The target is a bacterial FAS1-like dehydratase domain-containing protein, with this sequence: MKRPQRYWEDVQVGEELPGFSLEINLRRVIQQVSGTQDWYPLHFDPQFARRAGHQDIFMNTGFLQAALVRVITDWMGDEGFLKKLYFEMRRQQRPGDVMTCKGRVVDKYVRDGQHLVECEVWAENEREGVTTPGRAWVVLPTREGT

The starting design is a 77-residue minibinder: GERRYRVVVDYGNGIIVELPDIDVPAAEVLRIARRAAAEALGTFDVRPIAVEPSEDEAIYTFVNPRGRRVTITLRRS

Co-folded model of the target and the binder:
């Protein structure tokens, strides 16, 4: 069943977003390299990564960006708009990790005629805890403006 | 010697990413910025179109062949 549309009036500060989990495996790592970084072995060569001070191959910025966006888009509905996303790549997601992506509403307000919701959004795993803290700014429709 | 920099990637579409801090000589800053831009834009074929150096930070804007832009900031931390 499709996700229901979220309306600004119905959002509560403290509300948890559904989120998701997925297993990081070598296929996903190879998929992230194939389009943009076939010349850079840090992402798929464990020995090269270890020489650069890393334990294993790790997921790049584009993969993490898409994951955090999904936390928002699975929640906000088709008429929502992700206006801004900020995140920090503090620790790594590596093959064998289960990445869990979560979110929580931390504020809502109206600014410049837009009905905004601010969310914390992050990725974590059991090995490192929170690896990728972030914040999202989402514009939602109002029931009156429908 | 090496200096510590905070690296920020601004995709120009509302997405901003802070990468891990790096320790590099000041002479390597442009090379690091170009590498970050290549990753962000999905190609080695990136061209700098703006450079704004200062004592505390260096700001580089790169473009790929399709006209997509990214801004890389290296700020001393």

The site includes a target strand running through Leu85, Tyr86, Phe87 and Glu88, with helical residues such as Trp39, Thr61 and Gln65 nearby. The binder's second strand pairs with that strand through backbone hydrogen bonds, while its Arg35 and Phe44 lean on the target's Tyr40 and Trp39, respectively.

All structures and binding changes here are computed by a model that judges predicted interfaces, and none is measured. Each step makes replacements in the best binder so far, called the parent sequence.

## Step 1: position 18

What does E18R do in the binder's second strand? Predicted affinity rises sharply, and the replacement is carried forward. The binder's Glu18 hydrogen-bonds to the target's Tyr86 but sits close to another negative charge, the target's Glu88. Arginine gives up that hydrogen bond while still lying against both residues and keeping the backbone pairing. No salt bridge appears, so relief of charge repulsion is the likeliest explanation.

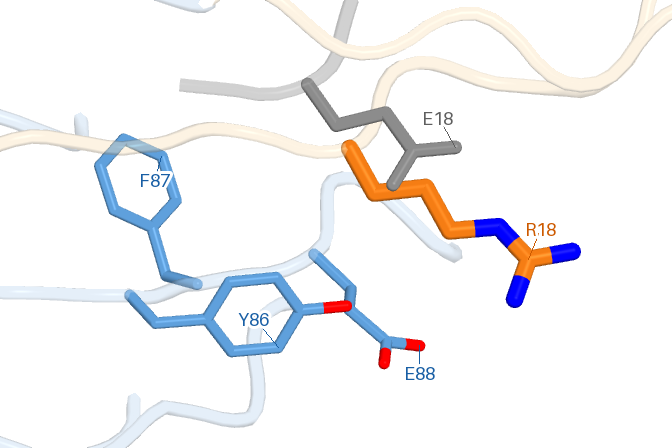
E18R beside the target's Tyr86, Phe87 and Glu88, with the old side chain gray, the new one orange and target residues blue. The close-ups each come from a single predicted structure, whose polar contacts are dashed; a bond that most other predictions lack is treated as absent in the text.

## Step 2: position 16

How does I16F fare on the same strand? Predicted affinity holds level, so the parent sequence stays. Like isoleucine, the ring rests on the target's Tyr86, and it also reaches Lys84. The backbone bonds to the target's Leu85 and Phe87 persist, and they may matter more than the extra surface.

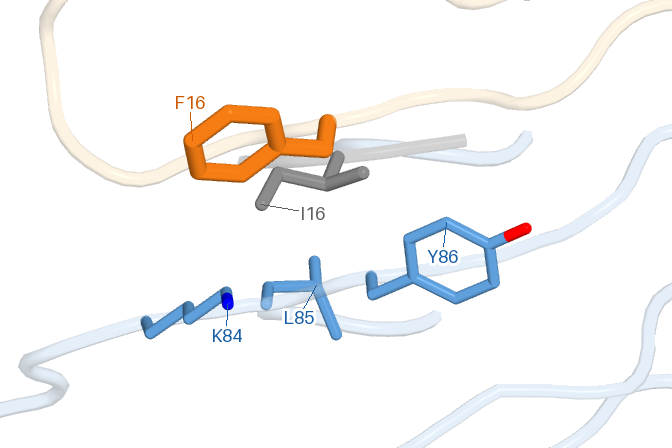
I16F with the target's Lys84, Leu85 and Tyr86.

## Step 3: positions 11, 39 and 42

What follows from Y11R, E39R and G42Q together? The result is a predicted loss, and none is kept. In the binder's helix, Arg39 trades glutamate's contact with the target's Phe58 for one with Tyr40 and a salt bridge to Asp38. The binder's Gln42 hydrogen-bonds to the backbone of the target's Thr36, while its Arg11, in the first strand, only grazes the target's Gln65. The binder also moves, so the new polar bonds may come at the cost of overall fit.

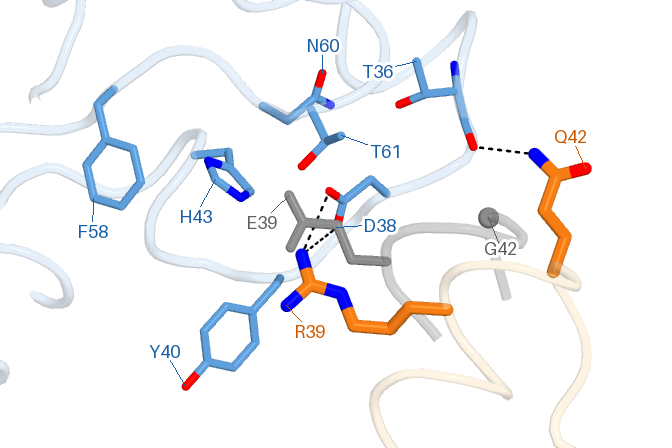
E39R and G42Q near target residues including Thr36, Asp38, Tyr40 and Phe58.

## Step 4: positions 16, 32, 35 and 44

And if I16F is combined with I32F, R35M and F44P? Predicted affinity rises, and all four enter the parent sequence. The binder's helix, which had no steady contact at 32 or 35, now sets Phe32 against the target's Phe48, Ala52, His54 and Phe58, and Met35 against Phe48. As the binder resettles, its loop residue Pro44 meets the target's Trp39 and His43, and its Pro20 meets His54 and Ile57.

Covering this largely nonpolar patch plausibly helps. I16F repeats the contacts that made no difference alone, and the other replacements cannot be credited separately.

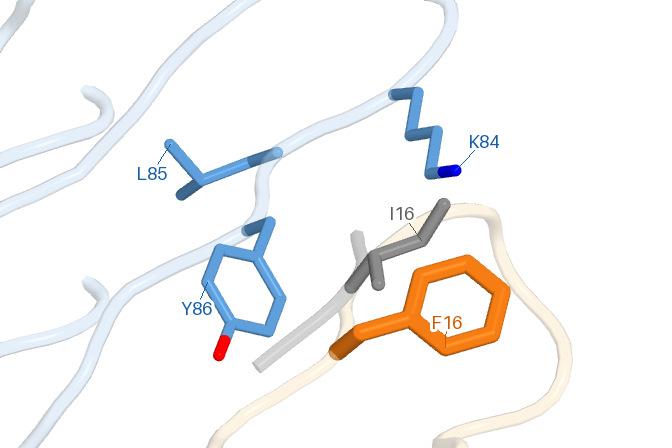
I16F alongside the target's Lys84, Leu85 and Tyr86.

## Step 5: positions 18, 23 and 32

Where do R18N, D23P and F32M lead? They bring a large predicted loss and are dropped. The binder's Asn18 restores a hydrogen bond to the target's Tyr86, but Met32 loses the ring's hold on the patch around the target's Phe48. Pro23, in the binder's third strand, makes no lasting contact. The binder shifts, bringing its Glu39 near the like-charged target Asp38. Both the uncovered patch and this repulsion could contribute.

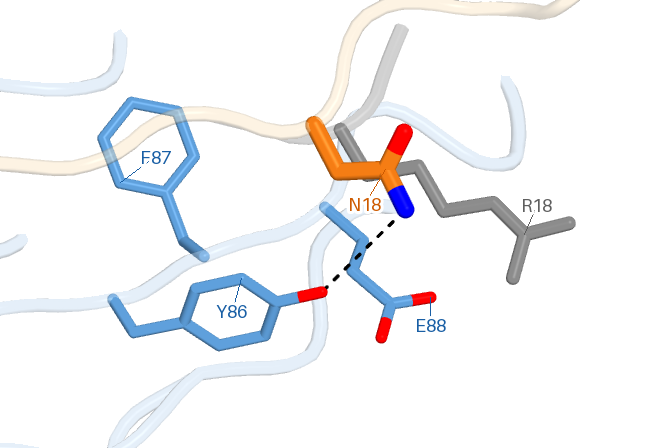
R18N with the target's Tyr86, Phe87 and Glu88.

## Step 6: positions 15, 18, 20 and 38

What happens with I15H, R18I, P20I and A38V? Predicted affinity falls steeply, and the parent sequence stands. The original residues touch the target's Gln65 from position 15, Tyr86 and Glu88 from 18, and His54 and Ile57 from 20, while the binder's Ala38 just brushes the target's Trp39. The variant cannot be placed reliably on the target, so contacts cannot explain the loss.

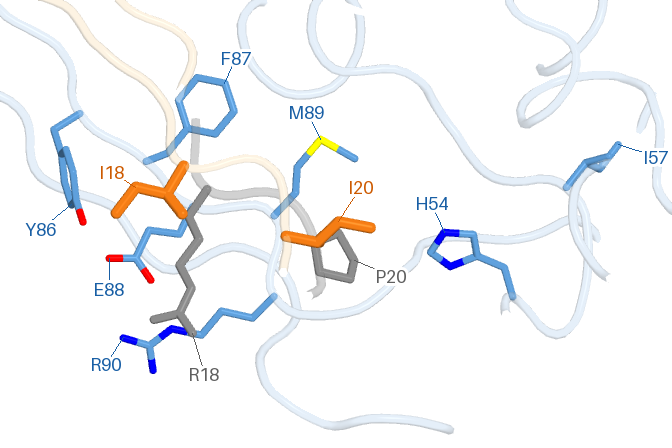
R18I and P20I with target residues including His54, Ile57, Tyr86 and Glu88.

## Step 7: positions 20, 28, 32 and 39

How does the binder respond to P20E, E28T, F32V and E39D? With a large predicted loss, so the set is discarded. Its Thr28 and Val32 no longer reach the target's Phe48, and its Glu20 only skims the target's His54 and Met89. The binder's Asp39 hydrogen-bonds to the target's Thr61 but lies near the negative Asp38. Stripping contact from the Phe48 and His54 patch is a plausible cause, though no replacement is isolated.

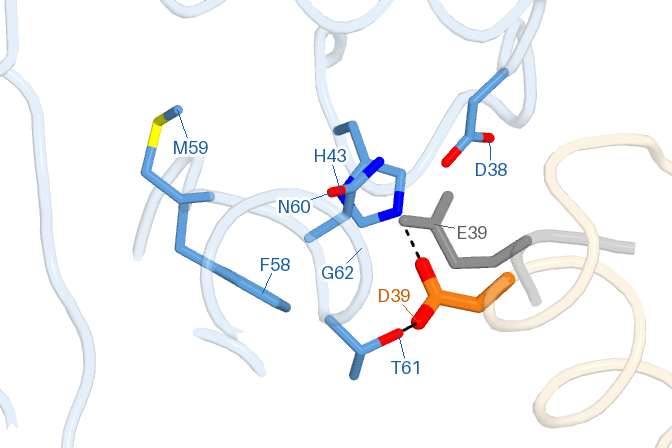
E39D among target residues including Asp38, Phe58, Asn60 and Thr61.

## Step 8: position 24

Does V24I matter in the binder's third strand? Predicted affinity is essentially unchanged, and valine stays. It has only a faint contact with the target's Ala52, and the larger isoleucine makes no steady one. This position seems peripheral.

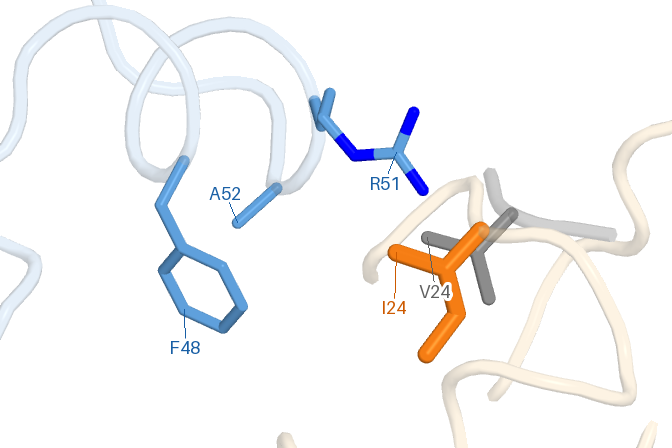
V24I near the target's Phe48, Arg51 and Ala52.

## Step 9: positions 16, 17, 28 and 44

What comes of F16W, V17Y, E28K and P44R? There is no clear predicted gain or loss, and none is adopted. The binder's Trp16 spreads farther, adding contact with the target's Leu85 and Trp137, while its Tyr17 keeps the target's Thr61 and Phe87 but loses Met89. Its Lys28 leaves the target's Phe48, and its Arg44 lacks proline's contacts with Trp39 and His43. Gains and losses may cancel.

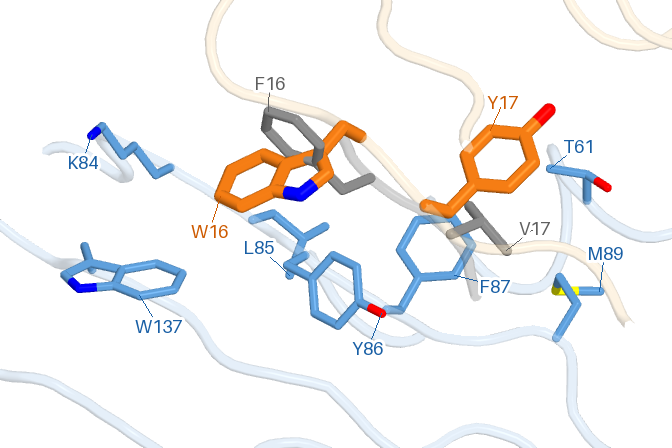
F16W and V17Y with target residues including Thr61, Tyr86, Phe87 and Trp137.

## Step 10: positions 11, 17 and 39

What about Y11F, V17A and E39D together? This step yields a predicted gain, and all three are carried forward. Where tyrosine only grazed the target, the binder's Phe11 nestles against the target's Thr61, Gly62, Gln65 and Phe87. The smaller Ala17 still touches the target's Phe87, and the binder's Leu19 takes over its contact with Met89. The binder's Asp39 leaves the target's Phe58 for Asn60, hydrogen-bonding to Thr61 and, backbone to backbone, to Gly62.

Losing a hydroxyl and trimming a neighbor may let the ring settle in, and a short acid suits the exposed backbone at the start of a target helix. E39D also appears in the predicted loss of step 7, so its value may depend on its surroundings.

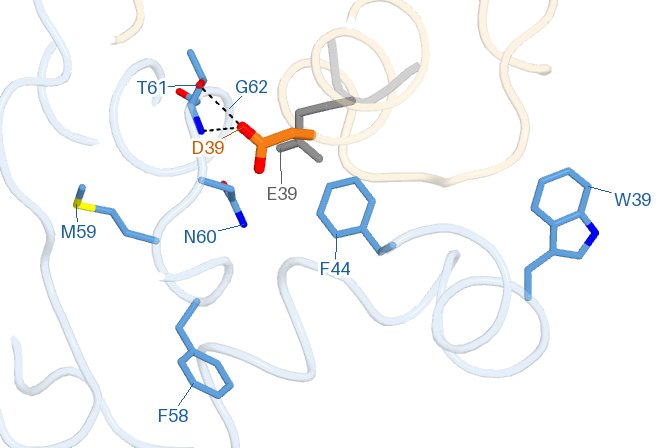
E39D with target residues including Phe58, Asn60, Thr61 and Gly62.

## Step 11: positions 11, 15, 19 and 40

What is the effect of F11Y, I15Y, L19V and A40R? Predicted affinity drops a long way, and nothing is kept. The binder's Tyr11 again just skims the target's Thr61 and Gln65. Its Tyr15 adds contact with the target's Val69 and Leu82, its Val19 retains Met89, and its Arg40 hydrogen-bonds to Thr61. However, the binder moves and lets go of the target's Ala52. Tyrosine's loose fit at 11 is consistent with the earlier designs, but it may not be the only cause.

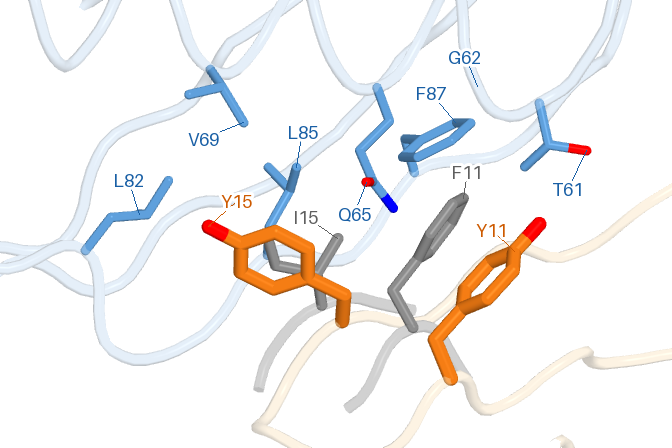
I15Y and F11Y with target residues including Thr61, Gln65, Val69 and Leu82.

## Step 12: positions 16, 31, 32 and 39

How do F16G, R31I, F32I and D39N compare with the parent sequence? They give a large predicted loss and are set aside. The binder's Gly16 keeps the strand pairing but has no side chain to meet the target's Lys84, and glycine generally destabilizes strands. Its Ile31 forfeits a salt bridge to the target's Asp45, and both Ile31 and Ile32 leave the target's Phe48. In the shifted complex, the binder's Asn39 bonds to the target's Gln55 instead of Thr61. Several anchors seem to weaken at once.

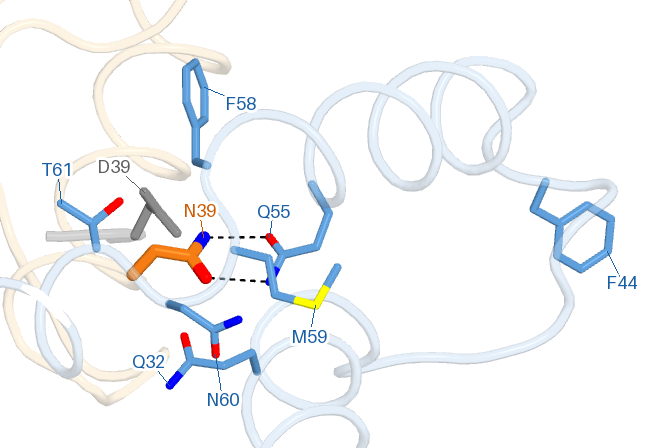
D39N with target residues including Gln55, Phe58, Asn60 and Thr61.

## Step 13: positions 17, 21 and 22

What do A17S, D21R and I22P do? Predicted affinity falls sharply, leaving the parent sequence in place. Beforehand, the binder's Ala17 touches the target's Phe87, and its Asp21 and Ile22 lie by the target's Ala52. The variant's placement is too uncertain to read new contacts. Proline might disturb the third strand, but that is conjecture.

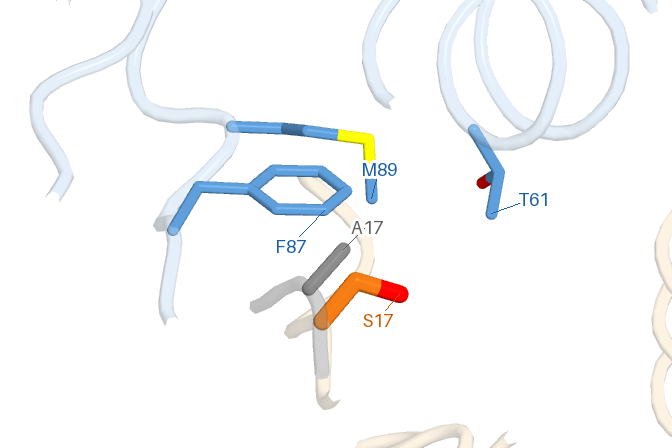
A17S near the target's Thr61, Phe87 and Met89.

## Step 14: positions 28, 31, 35 and 40

How does the helix take E28I, R31Q, M35I and A40V? A large predicted loss follows, and the parent sequence is retained. The binder's Glu28 and Arg31 form salt bridges with the target's Arg51 and Asp45, respectively, and both flank its Phe48. Their replacements make no steady contact. The binder's Ile35 keeps the target's Phe48 but loses its Phe44, and Val40's firmer contact with the target's Thr61 evidently does not compensate. Long side chains with matching charges appear to suit this face.

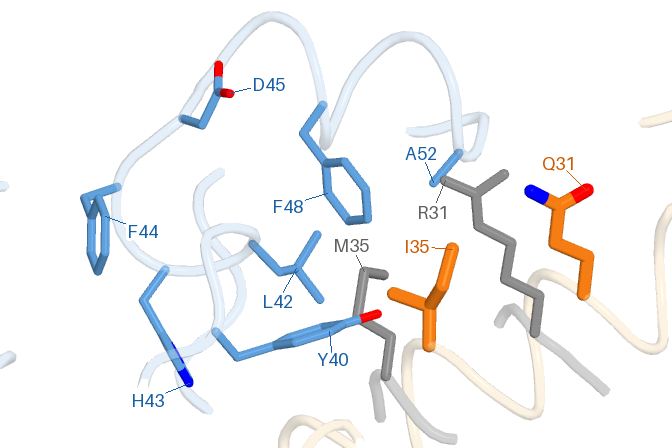
M35I and R31Q with target residues including Phe44, Asp45 and Phe48.

## Step 15: position 23

Does D23Y change anything in the third strand? Predicted affinity stays about level, and aspartate remains. It only brushes the target's Arg51 and Ala52, and tyrosine finds no steady partner. The salt bridge from the binder's Arg31 to the target's Asp45 also disappears, which suggests it is dispensable on its own.

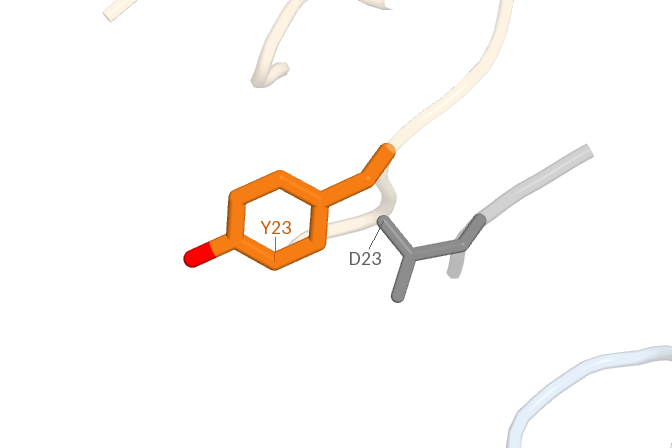
D23Y, with no target residue close enough to be drawn.

## Step 16: position 32

What does F32L do by itself? It makes little predicted difference, and phenylalanine is kept. Leucine holds on to the target's His54 but loses Phe48 and Ala52. The ring therefore seems inessential in this parent sequence, which cautions against blaming position 32 alone for steps 5, 7 and 12.

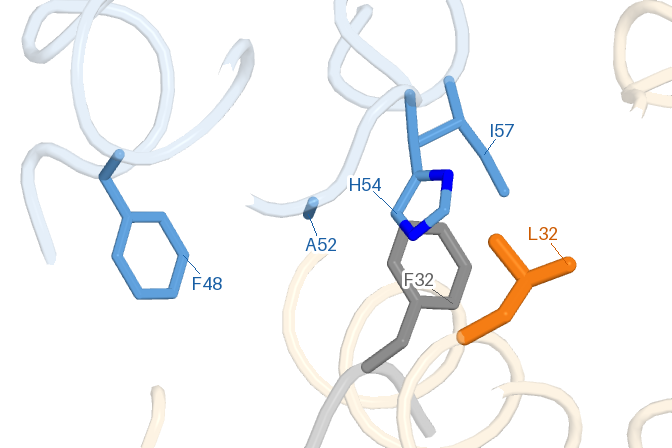
F32L with the target's Phe48, Ala52, His54 and Ile57.

## Step 17: position 15

And I15M, in the second strand? Predicted affinity hardly moves, so isoleucine stays. Methionine keeps contact with the target's Leu85 and exchanges Gln65 for Leu82. Either nonpolar side chain appears to serve.

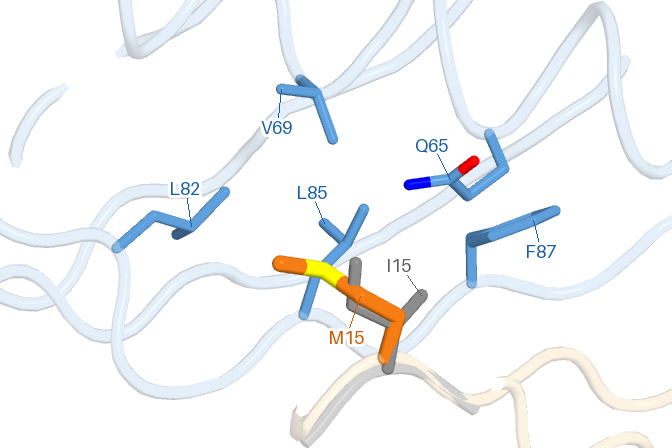
I15M with target residues including Gln65, Leu82 and Leu85.

## The resulting design

The best design overall comes from step 10 and carries Y11F, I16F, V17A, E18R, I32F, R35M, E39D and F44P. Its predicted affinity is far above the starting design's, and its interface is modelled with confidence.

Its sequence is: GERRYRVVVDFGNGIFARLPDIDVPAAEVLRFARMAAADALGTPDVRPIAVEPSEDEAIYTFVNPRGRRVTITLRRS

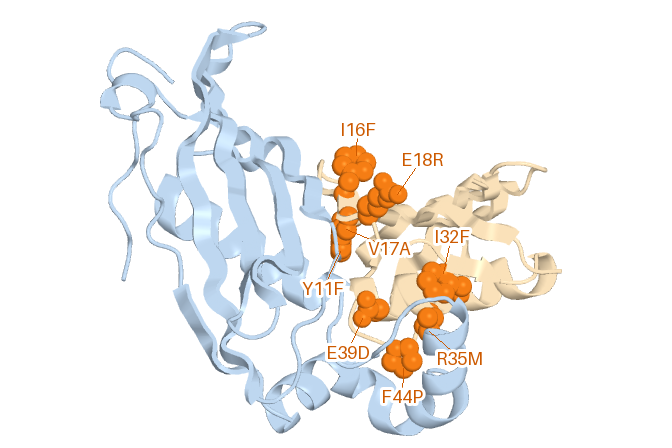
The whole final complex, with the target pale blue, the binder pale orange and side chains that differ from the start shown as orange spheres.

## What this target wants

The predictions favor a binder strand whose positions 14, 16 and 18 pair with the target's backbone from Leu85 to Met89. The clearest side-chain preference is arginine over glutamate at binder position 18, beside the target's Glu88. Isoleucine or methionine serves at 15, and isoleucine or phenylalanine at 16. Phenylalanine at 11, alanine at 17 and aspartate at 39 are favored as a group around the target's Thr61, Gly62 and Phe87.

On the binder's helix, the predictions favor covering the patch around the target's Phe48 and His54, with phenylalanine or leucine at 32 and methionine at 35. The binder's Glu28 and Arg31 supply complementary charges at the rim, and its prolines at 20 and 44 meet the target's His54 and Trp39.

They argue against placing an acid next to the target's Glu88, stripping several helix contacts at once, or accepting new polar bonds that displace the binder. Extra bulk at binder positions 23 and 24 brings no predicted gain.